The target, a DUF721 domain-containing protein from the Terrabacteria group (possibly a single domain of it): MLTAFRDILQKTARSLGIEPAMHLVQAREAWPEILGPALAGASEPRALRGGVLMVTATHALAAQEVNLRKEEILRELRRRIPQADLRQVRVVIRTPGGGGE

The starting design, a 93-residue minibinder with four helices: SEEEIEREIEEQKRLLEKQDRLIDEMESRHPEAFRAVGEKLEEAERRGVPITVRVLYEAVGDHPELREKLREYIRHVREARRKYEELLEELER

The predicted pose of the binder on its target:
């Protein structure tokens, strides 16, 4: 059990609800290492809520590739950020200009 | 916009870095008091007491400088949460 004041202050940030922001930043930093430069250039983690990482892809082929690798990606993210308790990766397509416009 | 979303994500990174700096300042400037608060909170956890913001202030007690830094930390965490909620709303539009 981590009981030092530092660890408790960090847990307090979690209970006050900012820890998802921290884990989103960590996921974004790991994204190119997990997917490689090509797929990471066409996809990006954009939000994390309730253990679900929302990923946007610029086009359908990138979204399909992320979906095909979902279990691998989730396993790698859980290994790198175990405290995030990631349960799911969801992919949506957002074309250049935000959602197809 | 995509640029606005990216700016908000970068702001989240800066807020999280400041969070760590505030903790570092508390520990470095008041190391013995910082450790003593940790010991009190360890005992509270052993008794099954939920560690709330009130319990944090009670553990700090009559240490004005550490108490002020704790208040700054809590204010910072709450502001960062509010900004993350704004980011989530922007992404849902």
């Amino acid at each position: 059990m981590l009981t030092a004041f530092r660890d408790i202050l960090q847990k307090t940030a979690r209970s006050l609800g900012i820890e998802p922001a921290m884990h989103l930043v960590q996921a974004r930093e790991a994204w190119p290492e997990i997917l490689g430069p090509a797929l990471a250039g066409a996809s990006e983690p954009r939000a994390l809520r309730g253990g679900v990482l929302m990923v946007t892809a610029t086009h359908a082929l990138a979204a399909q590739e992320v979906n095909l690798r979902k279990e691998e990606i989730l396993r790698e993210l859980r290994r790198r950020i175990p405290q995030a308790d990631l349960r799911q990766v969801r992919v949506v397509i957002r074309t250049p200009g935000g959602g197809g416009e | 916009s995509e640029e606005e979303i990216e700016r908000e994500i970068e702001e989240q990174k800066r807020l999280l870095e400041k969070q760590d700096r505030l903790i570092d300042e508390m520990e470095s400037r008041h190391p013995e008091a910082f450790r003593a608060v940790g010991e009190k909170l360890e005992e509270a956890e052993r008794r099954g007491v939920p560690i709330t913001v009130r319990v944090l202030y009670e553990a700090v007690g009559d240490h004005p400088e550490l108490r002020e830094k704790l208040r700054e930390y809590i204010r910072h965490v709450r502001e960062a949460r509010r900004k993350y909620e704004e980011l989530l709303e922007e992404l849902e539009r």

The site begins with a helical stretch of the target that presents hydrophobic side chains, including F5, I8, L9, L16 and I18, with the charged R6 alongside. It continues past target M22, V25 and R28 to a strand bearing R46 and R49. Binder helices 2 and 3 meet the first stretch, while helices 1 and 4 run from there to the strand.

All structures and outcomes here are computed predictions, and none is a measurement. Each variant is made from the current lead, initially the starting design, and compared with it.

## R46E in helix 2

Binder R46 has no consistent contact with the target. Does R46E cost us anything in binding?

No, predicted binding holds, and the current lead stays. The glutamate has no regular partner either. Elsewhere, binder K13 loses its salt bridge to target E29, which suggests that neither this bridge nor the charge at binder position 46 matters much.

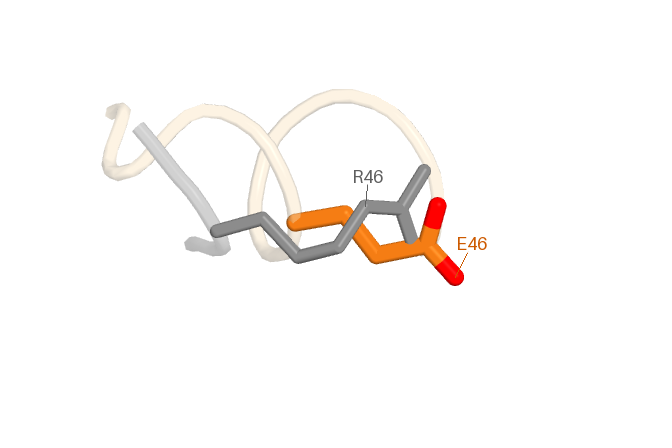
Binder R46E, with the old side chain gray and the new one orange; target residues, blue in close-ups, are too distant to appear here. Dashes in these pictures mark polar contacts in a single prediction; a bond that most other predictions lack is treated as absent in the text.

## I9T in helix 1

Binder I9 rests against target R28. Is I9T positive, negative or null for affinity?

Null, most likely: the prediction is about the same, and I9 is retained. Threonine still meets R28, and binder L88 gains contact with target R49. A smaller, uncharged side chain with the same branching near the backbone seems sufficient here.

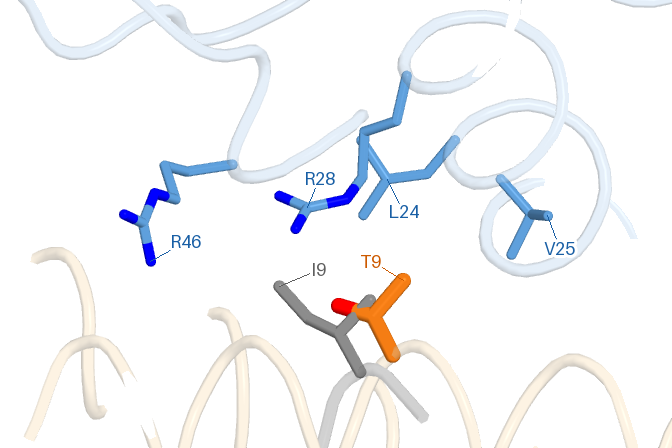
Binder I9T with target L24, V25, R28 and R46.

## V37W in helix 2

Binder V37 lies against the ring of target F5. How does the V37W variant stack up against the current lead?

It falls behind in predicted binding and is dropped. The variant cannot be placed reliably on the target, so its contacts are unknown. Tryptophan may simply need more room than valine occupies beside F5.

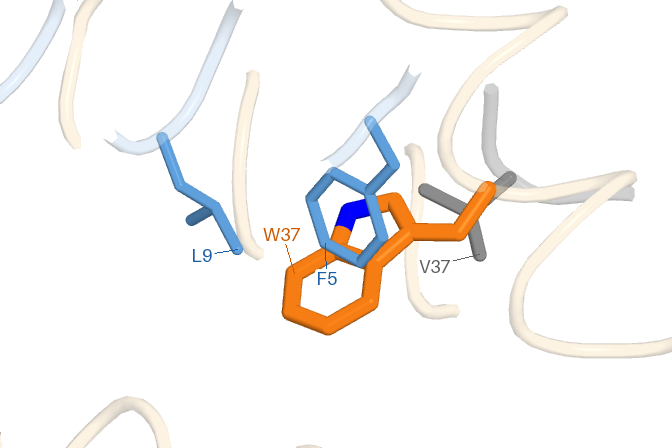
Binder V37W, overlaid on the earlier design's pose, with target F5 and L9.

## L88M in helix 4

Binder L88 only grazes target A47 and R49. Does L88M cost any binding?

Yes, predicted binding weakens, so leucine stays. No dependable bound arrangement emerges, and the faint original contacts do not explain the loss. One possibility is that flexible methionine supports this end of the helix less well than leucine does.

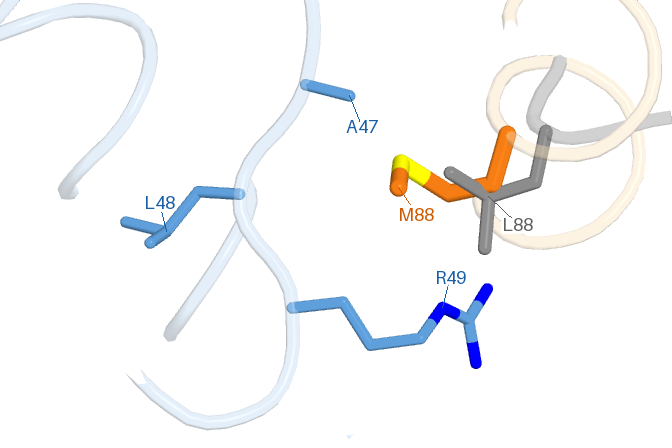
Binder L88M with target A47, L48 and R49.

## L16T in helix 1

Binder L16 sits against target M22. Should L16T count as positive, negative or null for affinity?

Negative, most likely, according to the prediction, and it is not kept. Where the variant sits on the target is uncertain. Threonine is shorter, more polar and less suited to a helix, so it probably covers this hydrophobic surface poorly.

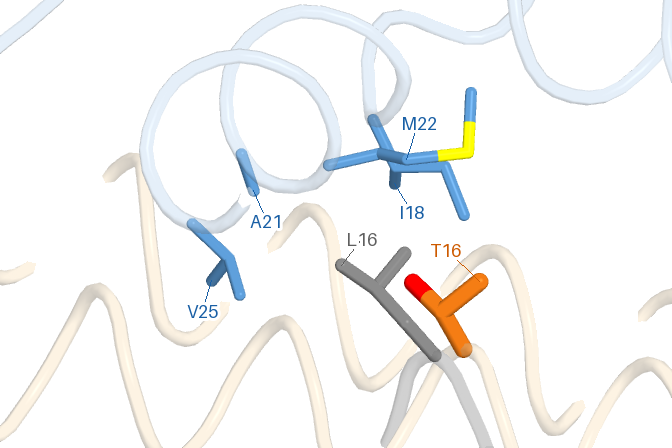
Binder L16T, overlaid on the earlier design's pose, with target I18, A21, M22 and V25.

## G38V in helix 2

Binder G38 makes only glancing contact with target F5. How does the G38V variant compare with the current lead?

It trails in computed binding, and glycine remains. The complex is too uncertain to read new contacts from. Glycine has no side chain, so it may allow a close approach to the target that valine obstructs.

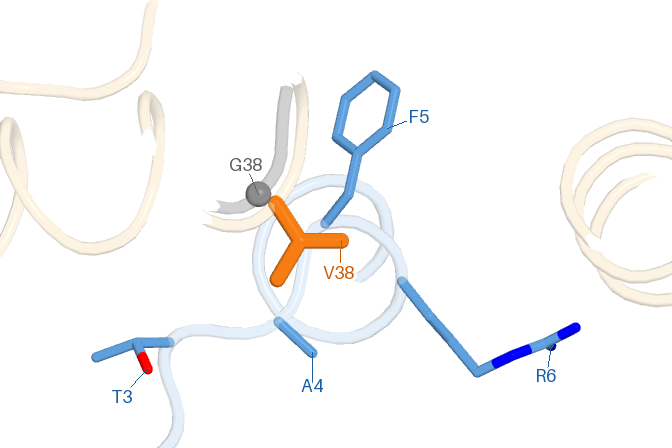
Binder G38V, overlaid on the earlier design's pose, with target T3, A4, F5 and R6.

## V60I in helix 3

Binder V60 just brushes target F5. Does V60I cost us anything in binding?

No, it gains predicted binding, and this variant becomes the current lead. Isoleucine still only brushes F5, but contacts appear elsewhere: binder I9 reaches target R46, and binder Y84 reaches target L24. The extra carbon may adjust how the binder's helices fit together and so seat them better. If so, a residue at the margin of the interface is shaping contacts some distance away.

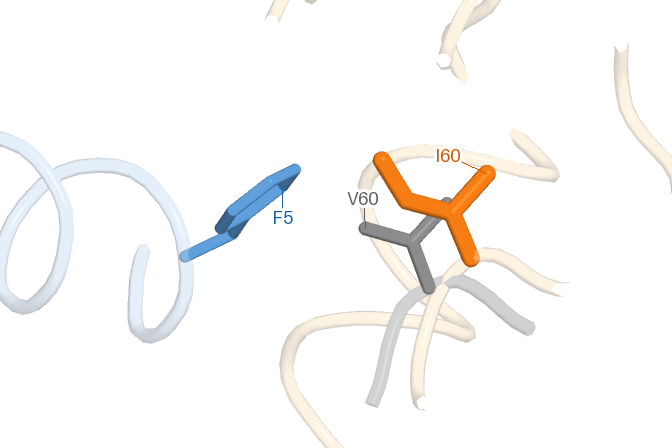
Binder V60I with target F5.

## E45I in helix 2

Binder E45 leans on target I8. Is E45I positive, negative or null for affinity?

Negative, most likely: modelled binding declines, and E45 stays. Isoleucine still meets I8, and binder L91 gains contact with target A47, but the contacts that arrived with V60I disappear. The substitution may shift the binder's seating, outweighing any benefit of pairing hydrophobic side chains. Glutamate may also be a better neighbour for the positive K11 of the target.

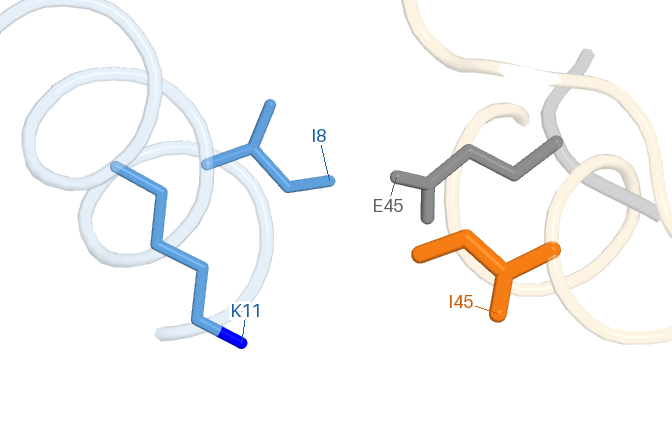
Binder E45I with target I8 and K11.

## L16I in helix 1

In the current lead, binder L16 nestles among target I18, M22 and V25. Where does the L16I variant stand on binding?

Far behind, by the prediction, and it is discarded. It has no well-defined position on the target. Isoleucine matches leucine in size and is also hydrophobic, but it branches next to the backbone, as threonine does. Since both replacements fare worse, leucine's shape probably matters as well as its oily character.

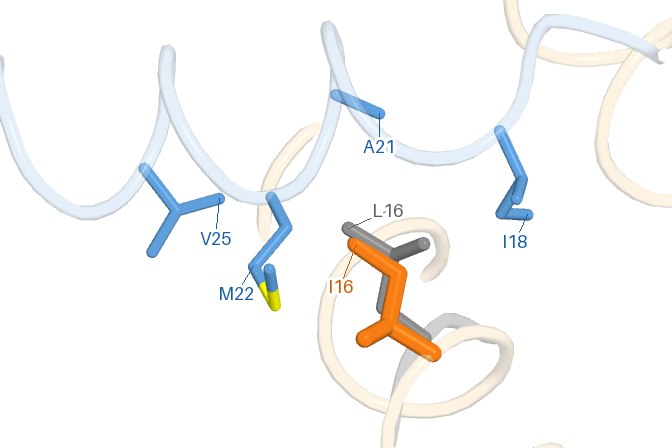
Binder L16I with target I18, A21, M22 and V25.

## Q12Y in helix 1

Binder Q12 lightly touches target I18 and A21. Is there a binding cost to Q12Y?

Yes, the predicted loss is large, and glutamine is retained. No trustworthy model of the bound variant results. A rigid aromatic ring may crowd this part of the interface, since light contact need not mean there is space to fill.

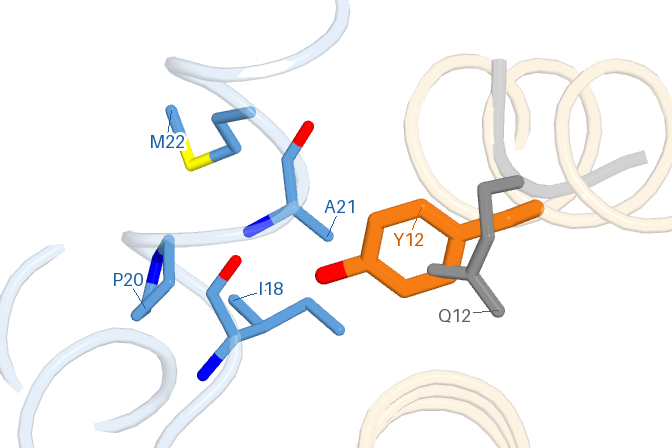
Binder Q12Y, overlaid on the earlier design's pose, with target I18, P20, A21 and M22.

## M26W in helix 1

Binder M26 presses against target L9. Does M26W rate as positive, negative or null for affinity?

It is predicted to be strongly negative, and methionine stays. The variant's placement is unresolved. Binder I23, F34 and Y73 also gather around target L9, so a slender, flexible side chain probably fits where tryptophan's broad rings cannot.

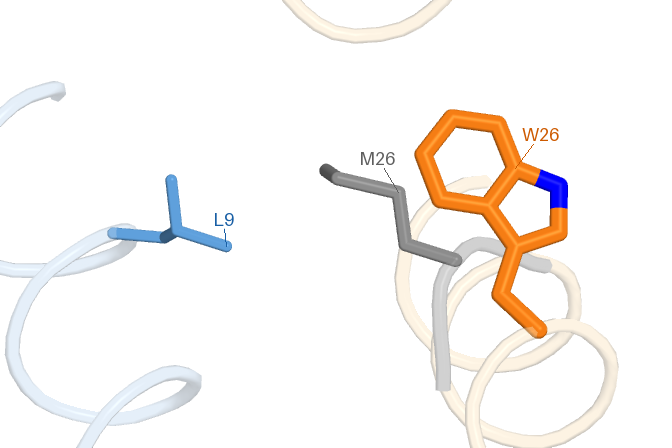
Binder M26W, overlaid on the earlier design's pose, with target L9.

## I9E in helix 1

Binder I9 now lies against both R28 and R46 of the target. How does the I9E variant stack up against the current lead?

It lands far behind in predicted binding and is set aside. Although the arginines might seem to invite an acid, no convincing complex forms. Isoleucine probably covers their hydrocarbon stems, where a charge would be costly to bury, and nearby target E44 could add repulsion. That would also fit the earlier tolerance of threonine, which is polar but uncharged.

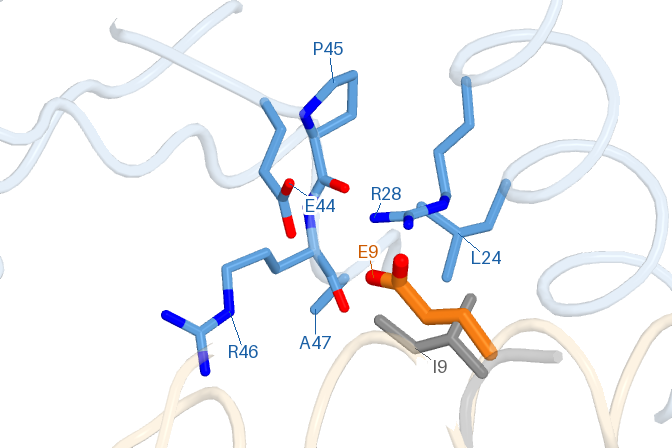
Binder I9E, overlaid on the earlier design's pose, with target residues including L24, R28, E44 and R46.

## A80T in helix 4

Binder A80 touches target I18. Does A80T cost us any binding?

No, it brings a large predicted gain, and the variant, which also carries V60I, becomes the current lead. Threonine touches the same I18, so the contacts alone do not explain the size of the effect. Its slightly greater bulk may fill a gap that alanine leaves. There is no sign of a new hydrogen bond to the target to credit to its hydroxyl.

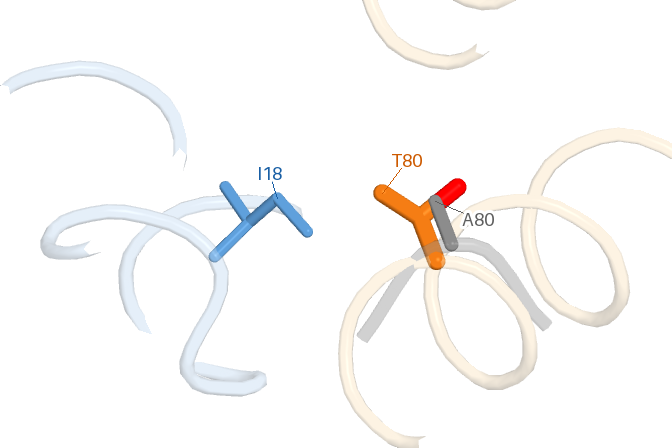
Binder A80T with target I18.

## R81K in helix 4

Binder R81 hydrogen-bonds to the backbone of target L16 and rests on target G17. Is R81K positive, negative or null for affinity?

Null, most likely, as computed binding hardly moves, and arginine stays. Lysine lies against target L16 and G17 without the hydrogen bond. That bond appears dispensable, at least when a long, positive side chain still covers the spot.

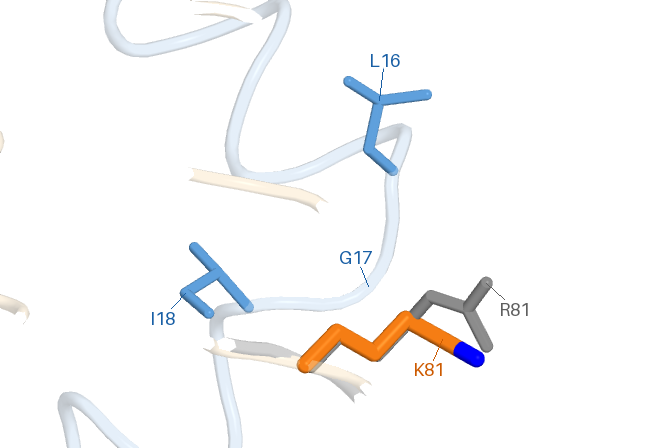
Binder R81K with target L16, G17 and I18.

## E92D in helix 4

Binder E92 forms a salt bridge with target R49. How does the E92D variant compare with the current lead?

The two are roughly level in predicted binding, so E92 remains. Aspartate keeps the bridge despite being a carbon shorter. The long arginine and the nearby end of the binder chain probably have enough freedom to absorb the difference.

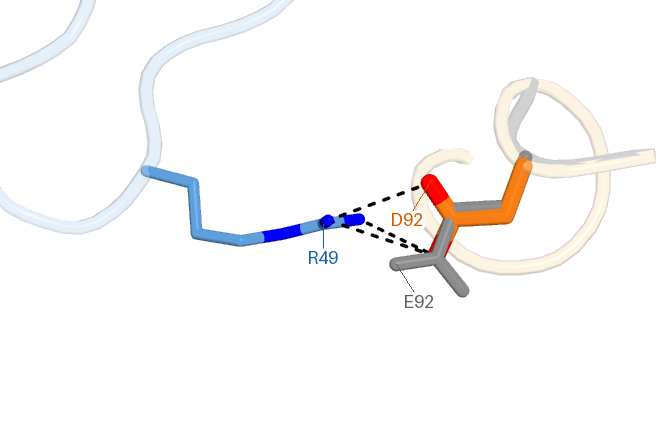
Binder E92D with target R49.

## E42Q in helix 2

Binder E42 sits against target A4. Does E42Q give up any binding?

No cost is predicted, nor any clear gain, and the current lead is unchanged. Glutamine keeps the contact with A4. Alanine offers no charge to pair with, which is probably why a neutral side chain of similar shape serves equally well.

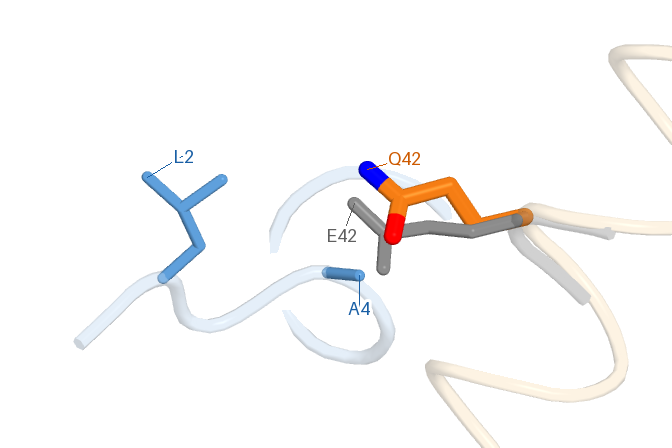
Binder E42Q with target L2 and A4.

## L56F in helix 3

Binder L56 contacts target T12. Should L56F be rated positive, negative or null for affinity?

Negative, most likely: predicted binding drops, and leucine is kept. Phenylalanine reaches target F5, I8 and L9 as well as T12. However, binder E45 loses a salt bridge to target K11, and binder I74 loses contact with target L16. The ring may wedge the neighbouring surfaces apart, giving up more than its own wider reach gains.

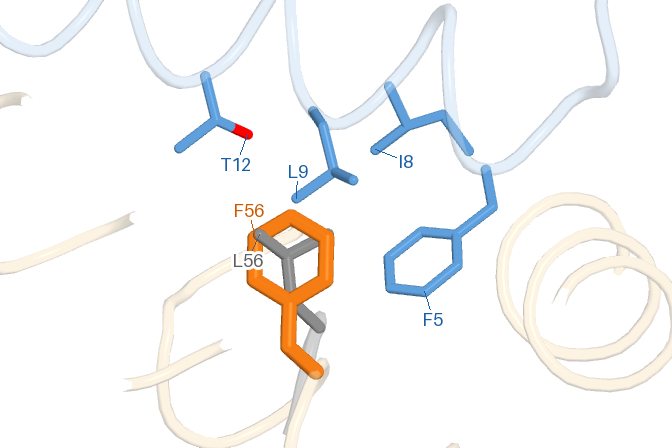
Binder L56F with target F5, I8, L9 and T12.

## The resulting design

The best design overall is V60I/A80T: SEEEIEREIEEQKRLLEKQDRLIDEMESRHPEAFRAVGEKLEEAERRGVPITVRVLYEAIGDHPELREKLREYIRHVRETRRKYEELLEELER

It is predicted to bind far better than the starting design, and its interface is modelled with confidence.

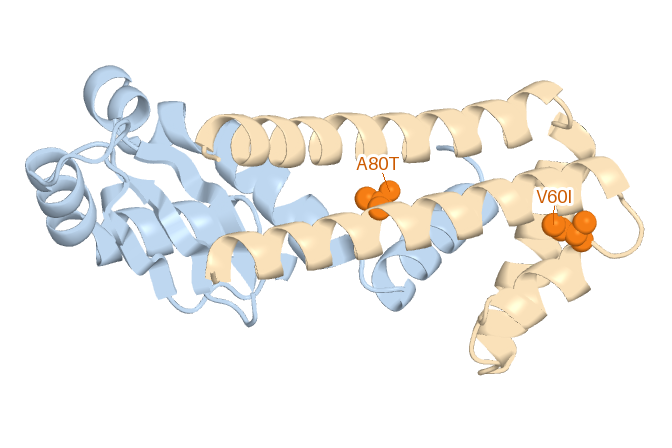
The whole final complex, with the target pale blue, the binder pale orange and the side chains changed by V60I/A80T as orange spheres.

## What does this target want from a binder?

The predictions favor a closely fitted hydrophobic face. Binder I23, M26, F34, V37, L41 and Y73 cover the target's F5, I8 and L9 patch, while binder L56, I74 and V77 continue along target T12, A13 and L16. Binder L16 spans target I18, M22 and V25, and binder Y84 meets target P20, A21 and L24. Y73 and Y84 also hydrogen-bond to the target backbone at L9 and L48, respectively. Many of these positions are never varied, so their roles rest on modelled contacts alone.

Among the binder positions that are varied, the predictions favor small increases in size at 60 and 80: isoleucine near target F5 and, above all, threonine against target I18. They prefer leucine at binder positions 16, 56 and 88, and an uncharged residue such as isoleucine or threonine at 9.

Around that face, the modelled binder answers the target's positive residues with acids: E2 pairs with target R46, E6 with R28, D24 and E27 with R6, E45 with K11, and E92 with R49. Conservative substitutions at binder positions 42, 81 and 92 are tolerated, as is charge reversal at 46.

The predictions argue against aromatic bulk at binder positions 12, 26, 37 and 56, valine in place of G38, and branching next to the backbone at 16. They also disfavor glutamate at 9, isoleucine at 45 and methionine at 88. Matching a neighbour's charge or hydrophobicity appears not to be enough here, and the favored side chains are those that preserve the fit of the whole interface.